# Varying a nanobody against a thiol-disulfide isomerase

The target is a thiol-disulfide isomerase/thioredoxin from Pseudomonadota.

Target sequence: MPLHRRTLIASTAALAATATLGWLATRRTPAPETRFTLLDGGTLDTAALHGRVTLVNFWATTCVTCVGEMPQMIQTYRTYRDRGLELLAVAMAYDPPEQVRRFVQTRQLPFLVGLDGSGEAARRWGDVQATPTTYLLDRQGRIDQRYVGAPDFAQLHTRIDTLLAA

Starting nanobody, numbered sequentially rather than by an antibody scheme: EVQLVESGGGVVQPGGSLRLSCAASGFTLSSYYMYWYRQAAGIERELIARISRGGFTIYVDSVKGRFTISRDNSENTMYLQMNSLRAEDTGLYYCAKSNDDLQYPAFAIWGQGTLVTVSS

Predicted starting complex, target first:
């Protein structure tokens, strides 16, 4: 190859590699593809959440922090649900379904509730062991934020507002 | 007074299609969770599909890809489009309304039902 063609090919390859690395560094990670079993027997695939900003919250009825944050989760859902927010609260595998049903009824939870009876959802979503763990997804189902423990709800609301405006 | 009136049931061949309607009066349909249930002879009512206030839809696996729940807020009417019908889809189809903003209500208001028969 002529020397100027080798220089041009090397420069083109360097630009392509730089663009590829930049693209990889700025993309958000898609949420794991998951089929959630809901408390009433319906199912929800993660692909169905596209178009909505979504909170996916791993919790348990026996988790003191989860129960303590529940009023603010309810308020967040009611504030944003008509603007395109969805909330799916996924009960951990060790939480008996009958206890989850009673909690939902007693606390009048207004959002979707899933059961992770096999533990597969918690495993796919980064091996969730600590509760609460909350994921905020954008309208394309990509992870914007991961909160371990109760989130700062003021910061969470700012992120939700940003994602709904996009 | 709250009322739900189902219509659009009938007799259809396997593989056929039907569109059910649920006309609501006495309330704004989009302010509540709305549901389709079906009841085959000798069996309890089973959830088929539901639609949230914001239009988010949930289906049971047995109807996913074949049935579509939708609503027309200007007509205050909910629909169930049923495609690729099978014999096991035979039953009385009910629409239902939640009493409040809860998706798992202790009480729901029901229509009288519309009969769907899938037979050759």
């Amino acid at each position: 190859m002529p020397l100027h063609r080798r220089t041009l090919i090397a420069s083109t390859a360097a630009l392509a590699a730089t663009a590829t690395l930049g693209w990889l560094a700025t993309r958000r990670t898609p949420a794991p593809e998951t089929r959630f079993t809901l408390l009433d027997g319906g199912t929800l695939d993660t692909a169905a959440l596209h178009g909505r900003v979504t909170l996916v919250n791993f919790w348990a009825t026996t988790c003191v922090t989860c129960v303590g944050e529940m009023p603010q989760m309810i308020q967040t859902y009611r504030t944003y649900r008509d603007r395109g927010l969805e909330l799916l609260a996924v009960a951990m595998a060790y939480d008996p379904p009958e206890q989850v049903r009673r909690f939902v009824q007693t606390r009048q939870l207004p959002f979707l509730v899933g059961l992770d009876g096999s533990g597969e959802a918690a495993r796919r979503w980064g091996d969730v062991q600590a509760t609460p763990t909350t994921y905020l997804l954008d309208r394309q189902g990509r992870i914007d934020q991961r909160y371990v423990g109760a989130p700062d709800f003021a910061q969470l609301h700012t992120r939700i507002d940003t994602l709904l405006a996009a | 007074e709250v009322q739900l009136v189902e219509s659009g049931g009938g007799v259809v061949q396997p593989g056929g299609s039907l569109r059910l309607s649920c006309a609501a009066s006495g309330f704004t349909l989009s302010s509540y969770y709305m549901y389709w249930y079906r009841q085959a002879a000798g069996i309890e009512r089973e959830l088929i599909a539901r639609i949230s206030r914001g239009g988010f839809t949930i289906y049971v696996d047995s109807v996913k890809g074949r049935f579509t729940i939708s609503r027309d807020n200007s007509e205050n009417t909910m629909y169930l489009q049923m495609n690729s019908l099978r014999a096991e889809d035979t039953g009385l189809y009910y629409c239902a309304k939640s009493n409040d903003d809860l998706q798992y209500p202790a009480f729901a208001i029901w229509g009288q039902g519309t009969l769907v028969t899938v037979s050759s």

All structures and outcomes here are computed predictions, not measurements, and real binding may differ.

## Variant 1

The binder receives leucine in place of Arg50, a CDR2 residue that forms a salt bridge with target Asp40. This variant's predicted grip is far looser than that of the starting design, which remains the current lead.

The variant cannot be placed reliably on the target. Leucine has no charge to offer a carboxylate, so losing the salt bridge is the likely cause.

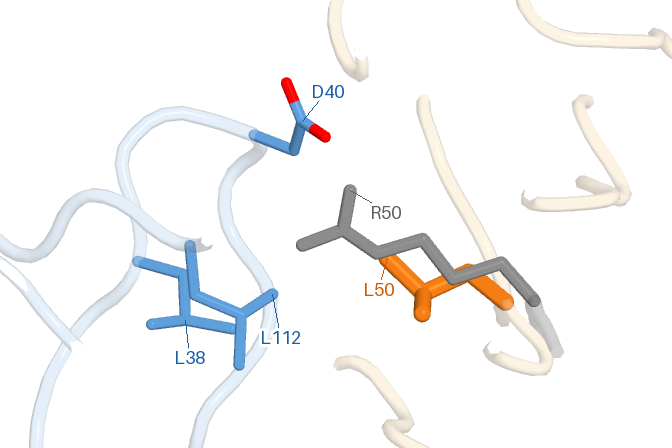
Leucine (orange) in place of binder Arg50 (gray), with target Leu38, Asp40 and Leu112 in blue. Dashes in these pictures mark polar contacts in a single prediction; the discussion ignores those that don't recur across predictions.

## Variant 2

Here the binder has leucine in place of Gly55, lysine in place of Tyr59 and proline in place of Tyr104. In CDR2, Gly55 grazes target Arg52, and Tyr59 shares a backbone hydrogen bond with target Thr43. In CDR3, Tyr104 rests against target Leu39, Asp40, Val104 and Val113 and hydrogen-bonds to the Val113 backbone. Predicted binding is greatly diminished.

No dependable binding mode emerges. Proline can reproduce neither tyrosine's broad ring nor its hydrogen bond, although any of the mutations could be responsible.

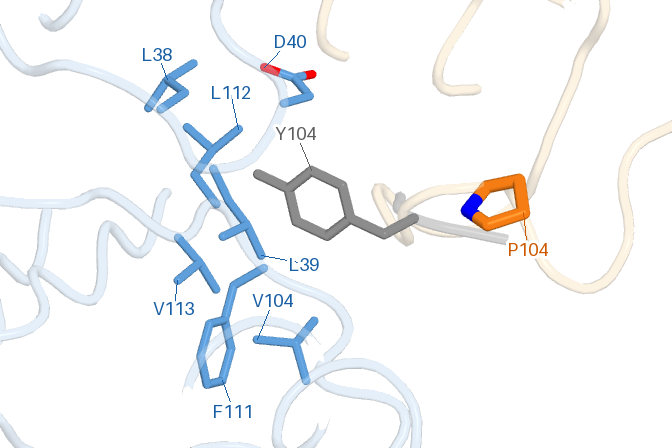
Proline in place of binder Tyr104, with target residues including Leu39, Asp40, Val104 and Val113.

## Variant 3

This binder carries asparagine in place of Gly54, tyrosine in place of Phe56 and lysine in place of Tyr104. In CDR2, Gly54 brushes target Arg52, while Phe56 lies against target Leu44, Ala48, Arg52 and Glu86. Tyr104 covers the patch around target Val113. With these mutations, the binder is expected to fall far short of the current lead.

Its position on the target becomes uncertain. A charged lysine plausibly suits that largely nonpolar patch poorly, but its effect is not isolated.

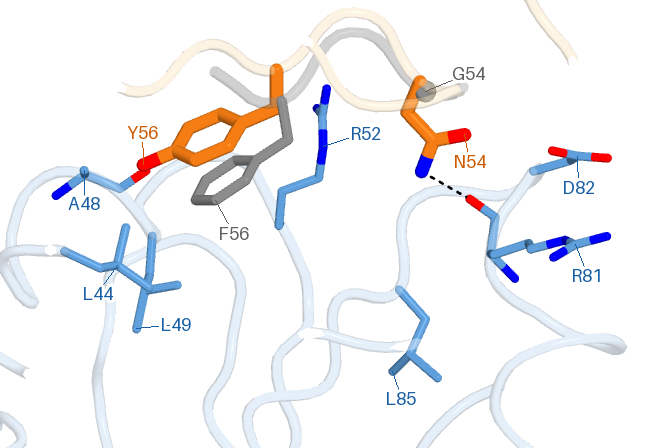
Tyrosine in place of binder Phe56 and asparagine in place of Gly54, with target residues including Leu44, Ala48 and Arg52.

## Variant 4

The binder takes valine in place of Ile58, tyrosine in place of Asp101 and tryptophan in place of Gln103. Ile58, in CDR2, touches target Leu38, Gly42 and Leu112. In CDR3, Asp101 pairs with target Arg78 and Arg81, and Gln103 hydrogen-bonds to the backbone of target Pro110 and Phe111. The variant's modelled grip is far looser than before.

There is no trustworthy complex to inspect. Reduced packing, a lost negative charge and a bulky ring against the target backbone may each contribute.

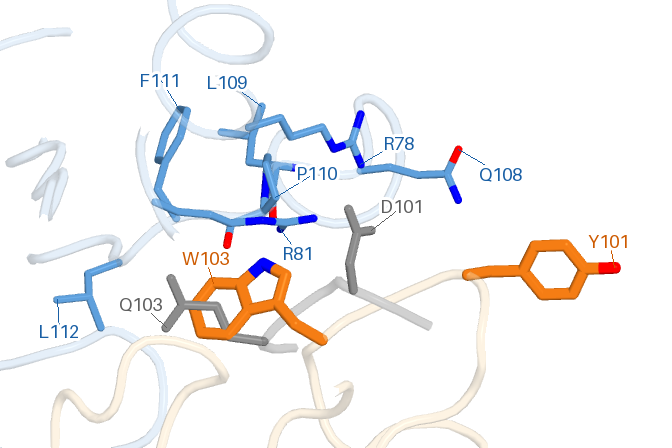
Tryptophan in place of binder Gln103 and tyrosine in place of Asp101, overlaid on the current lead's pose, with target Arg78, Arg81, Pro110 and Phe111.

## Variant 5

Valine in place of binder Tyr59 alters the residue whose backbone bonds to that of target Thr43. Computed binding is diminished by it.

Val59 only skims target Gly42 and Thr43, and the hydrogen bond disappears. Valine has the same backbone groups as tyrosine, so the side chain probably helps position them against the target strand.

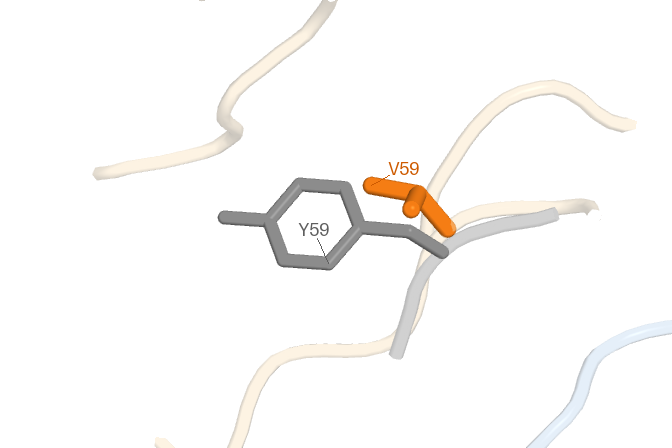
Valine in place of binder Tyr59, with no target residue near enough to draw.

## Variant 6

Glutamate in place of binder Asp101 lengthens the side chain that forms salt bridges with Arg78 and Arg81 on a target helix. As long as it is included, the binder is predicted to underperform the current lead.

Glu101 keeps the same contacts, so they do not explain the decline. One possibility is that the more flexible side chain costs more to hold still.

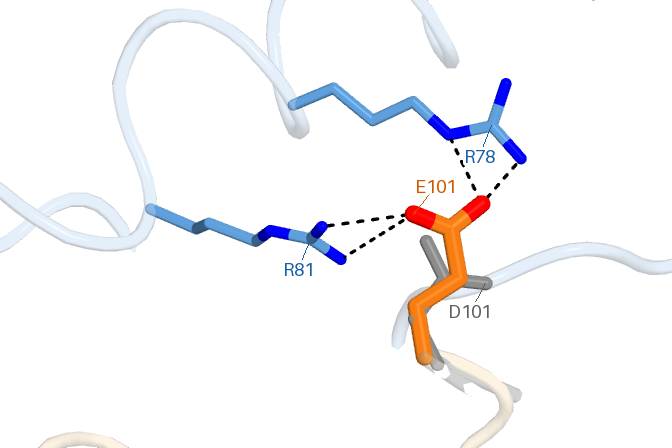
Glutamate in place of binder Asp101, with target Arg78 and Arg81.

## Variant 7

The binder has leucine in place of Phe56, phenylalanine in place of Tyr59 and tyrosine in place of Leu102. Phe56 contacts target Leu44, Ala48, Arg52 and Glu86, Tyr59 bonds to target Thr43, and Leu102, in CDR3, touches target Gln108 and Pro110. The predicted grip is tighter than before, and this variant becomes the current lead.

Leu56 keeps the same neighbours, and Phe59 keeps the backbone bond. Tyr102 touches only Gln108, and binder Asp61 loses its salt bridge with target Arg35. Leucine may fit position 56 more comfortably, but the contacts do not account for the gain, and no single mutation can be credited.

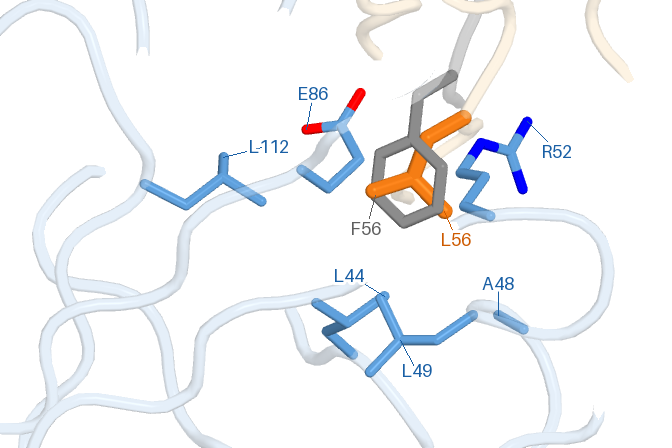
Leucine in place of binder Phe56, with target residues including Leu44, Ala48, Arg52 and Glu86.

## Variant 8

Here lysine in place of binder Leu56 is examined, at the site bordered by target Leu44, Ala48, Arg52 and Glu86. Modelled binding is sharply diminished, so Leu56 stays.

The variant finds no convincing placement. Although Glu86 offers an opposite charge, putting lysine beside nonpolar residues and the positive Arg52 probably costs more than that pairing could return.

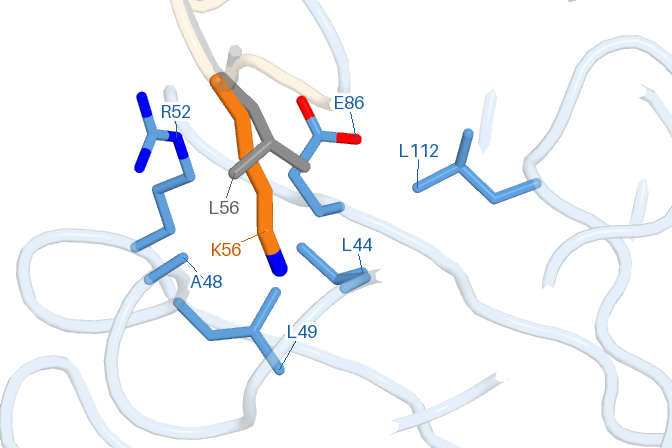
Lysine in place of binder Leu56, overlaid on the current lead's pose, with target Leu44, Ala48, Arg52 and Glu86.

## Variant 9

Tyrosine in place of binder Phe59 returns a hydroxyl to the residue that pairs with the backbone of target Thr43. With it, the binder is expected to outbind the current lead, and the mutation is carried forward.

The backbone bond persists, binder Asp61 regains its salt bridge with target Arg35, and binder Tyr102 now also reaches target Val104 and Gln105. The hydroxyl seems to act indirectly, perhaps by adjusting how the binder sits. The gain in Variant 7 therefore probably comes from position 56, position 102 or both.

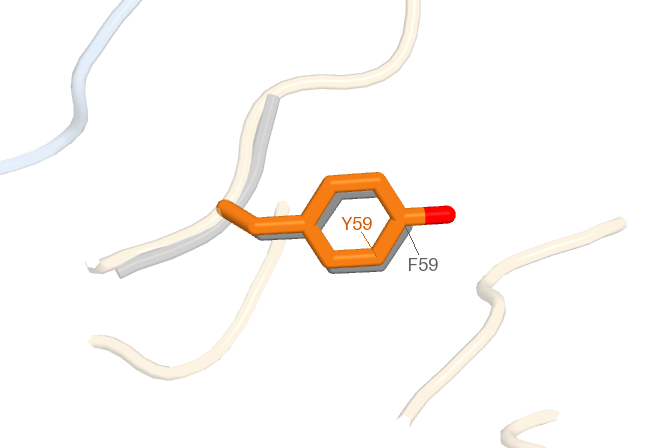
Tyrosine in place of binder Phe59, with no target residue within drawing range.

## Variant 10

The binder receives leucine in place of Arg53, histidine in place of Gly54 and leucine in place of Ile58, all in CDR2. Arg53 forms a salt bridge with target Asp82 while lying against the like-charged Arg81. Gly54 now bonds through its backbone to target Arg52, and Ile58 touches target Leu38, Gly42 and Leu112. The computed grip is far looser than before.

The bound arrangement is unresolved. Any relief of charge repulsion is apparently outweighed, perhaps by the lost salt bridge, crowding at position 54 or the altered shape at 58.

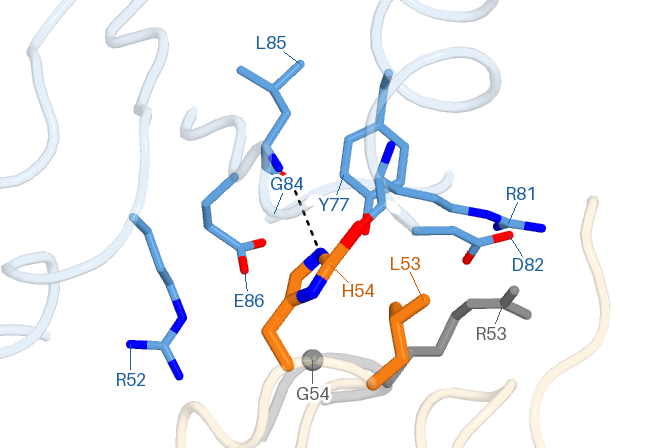
Histidine in place of binder Gly54 and leucine in place of Arg53, with target residues including Arg52, Arg81 and Asp82.

## Variant 11

This binder has isoleucine in place of Tyr59, threonine in place of Asp101 and valine in place of Tyr102. On the target, Tyr59 engages Thr43, Asp101 pairs with Arg78 and Arg81, and Tyr102 touches Val104, Gln105 and Gln108. Predicted binding is greatly diminished.

Ile59 makes no lasting contact, Thr101 grazes target Leu109 and Pro110, and Val102 moves to target Phe111 and Leu112. Binder Asp100 picks up target Arg81, and binder Tyr33 bonds to target Glu86. However, binder Asp61 loses its bridge to Arg35, Gln103 its bond to Pro110 and Tyr104 its contact with Leu39. This suggests a shifted interface whose new interactions fail to replace the old.

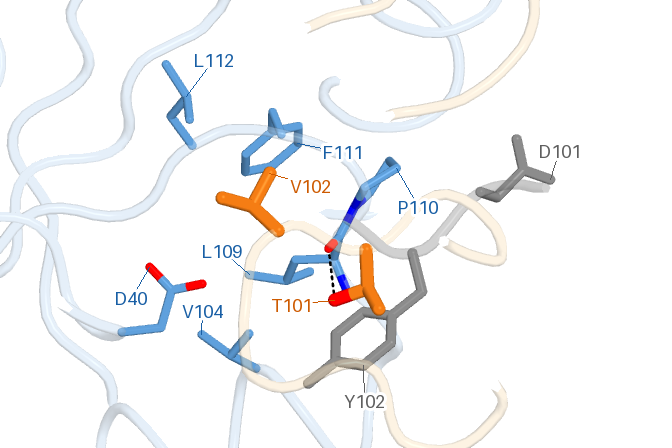
Valine in place of binder Tyr102 and threonine in place of Asp101, with the current lead overlaid on the new pose, near target Leu109, Pro110, Phe111 and Leu112.

## Variant 12

The binder takes valine in place of Arg50, alanine in place of Leu56 and valine in place of Gln103. On the target, the old residues engage Asp40, the Leu44 patch and the backbone of Pro110 and Phe111, respectively. As long as these mutations are included, the binder is predicted to trail the current lead by a wide margin.

No reliable complex forms in the prediction. Each side chain shrinks, probably sacrificing a salt bridge, packing and hydrogen bonds together.

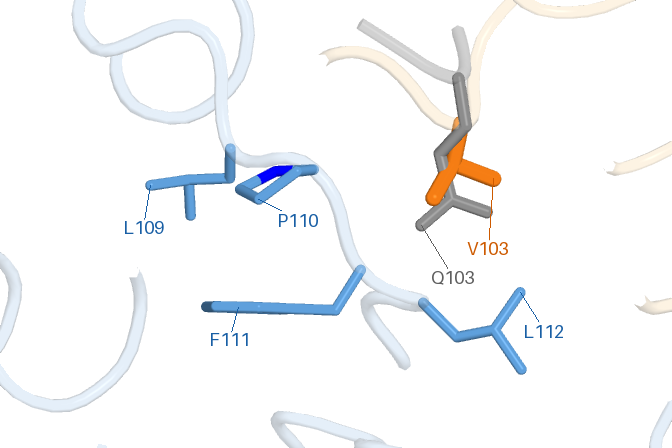
Valine in place of binder Gln103, with target Leu109, Pro110, Phe111 and Leu112.

## Variant 13

Histidine in place of binder Tyr59 puts a smaller, more polar ring on the backbone partner of target Thr43. The variant's expected grip is looser than before.

His59 makes only glancing contact with target Gly42 and Thr43. The backbone bond is lost, as is the salt bridge from binder Asp61 to target Arg35. Among the residues tried, only tyrosine and phenylalanine are seen to preserve that bond, suggesting that a six-membered aromatic ring supports the local geometry.

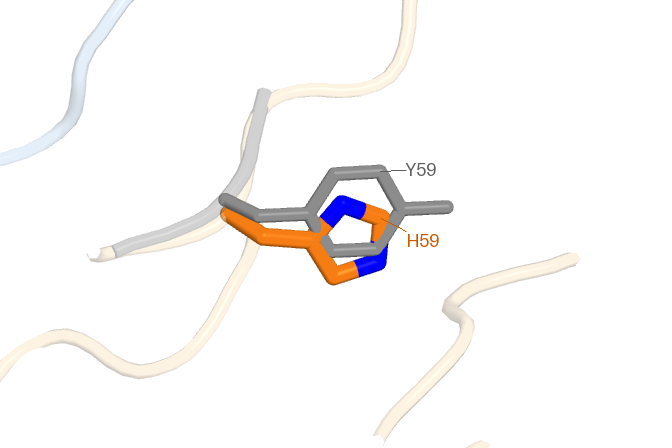
Histidine in place of binder Tyr59, with no target residue close enough to show.

## Variant 14

Here the binder carries isoleucine in place of Arg50, methionine in place of Leu56 and phenylalanine in place of Ile58. On the target, Arg50 pairs with Asp40, Leu56 covers the Leu44 patch, and Ile58 meets Leu38, Gly42 and Leu112. Computed binding is severely diminished.

How this variant would dock is unclear. As in Variants 1 and 12, Asp40 loses its positive partner, which may suffice to explain the result, so the other mutations cannot be judged separately.

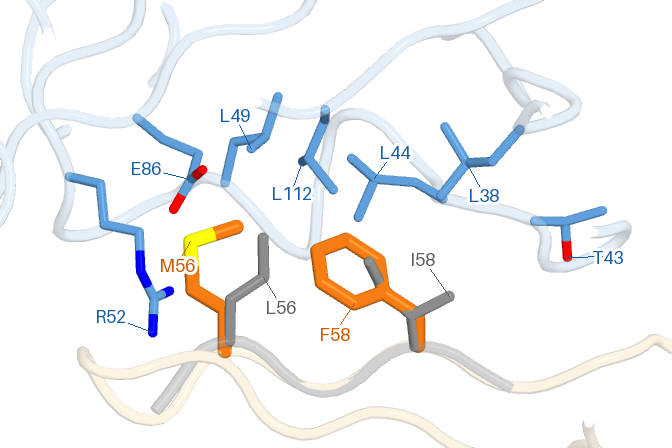
Methionine in place of binder Leu56 and phenylalanine in place of Ile58, overlaid on the current lead's pose, with target Leu38, Leu44, Arg52 and Leu112.

## Variant 15

The binder's CDR3 receives proline in place of Asn99, leucine in place of Tyr102 and threonine in place of Ala106. Tyr102 touches target Val104, Gln105 and Gln108, while the others have no persistent target contact. With these mutations, the binder is predicted to outbind the current lead, and all are kept.

Leu102 rests against target Gln108 and Pro110, and Thr106 reaches target Gln105. Binder Tyr104 adds contact with target Leu112. Binder Gln103 gains a hydrogen bond to target Tyr77 but gives up its packing against Pro110 and its bond to the Phe111 backbone. Pro99 makes no regular contact and may stiffen the loop, though the individual contributions are unknown.

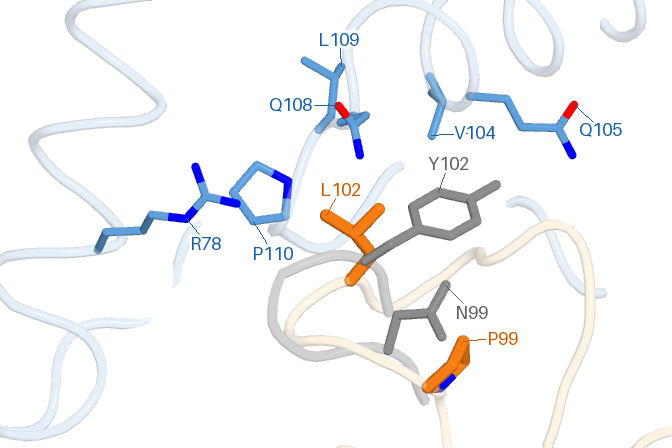
Leucine in place of binder Tyr102 and proline in place of Asn99, with target residues including Gln105, Gln108 and Pro110.

## What the target wants from a binder

Variant 15 is the best design overall, with far better predicted binding than the start. Its net changes are leucine in place of Phe56, proline in place of Asn99 and threonine in place of Ala106.

Final sequence: EVQLVESGGGVVQPGGSLRLSCAASGFTLSSYYMYWYRQAAGIERELIARISRGGLTIYVDSVKGRFTISRDNSENTMYLQMNSLRAEDTGLYYCAKSPDDLQYPTFAIWGQGTLVTVSS

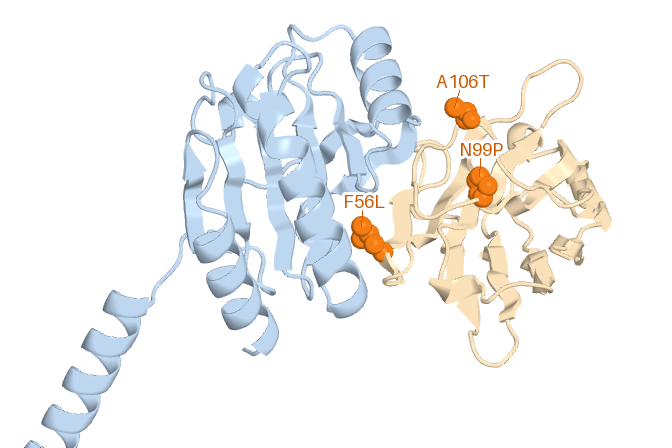
The final complex, with the target pale blue, the binder pale orange and side chains that differ from the start as orange spheres.

The predictions favor an interface carried by CDR2 and CDR3, with charges that complement the target's. Binder Arg50 pairs with Asp40, Arg53 with Asp82, and Asp101 with Arg78 and Arg81, where aspartate is preferred to glutamate. Framework Asp61 and Lys64, never varied, pair with target Arg35 and Asp45.

For packing, they favor a nonpolar binder residue such as leucine at 56, and tyrosine at 59 to support the backbone bond to target Thr43. Binder Gly54, Ile58, Gln103 and Tyr104 appear worth keeping for their close fit or hydrogen bonds, although they are changed only in combinations. Likewise, Pro99, Leu102 and Thr106 are favored as a set.

The predictions most clearly disfavor a nonpolar residue at binder position 50, lysine at 56, and valine or histidine at 59.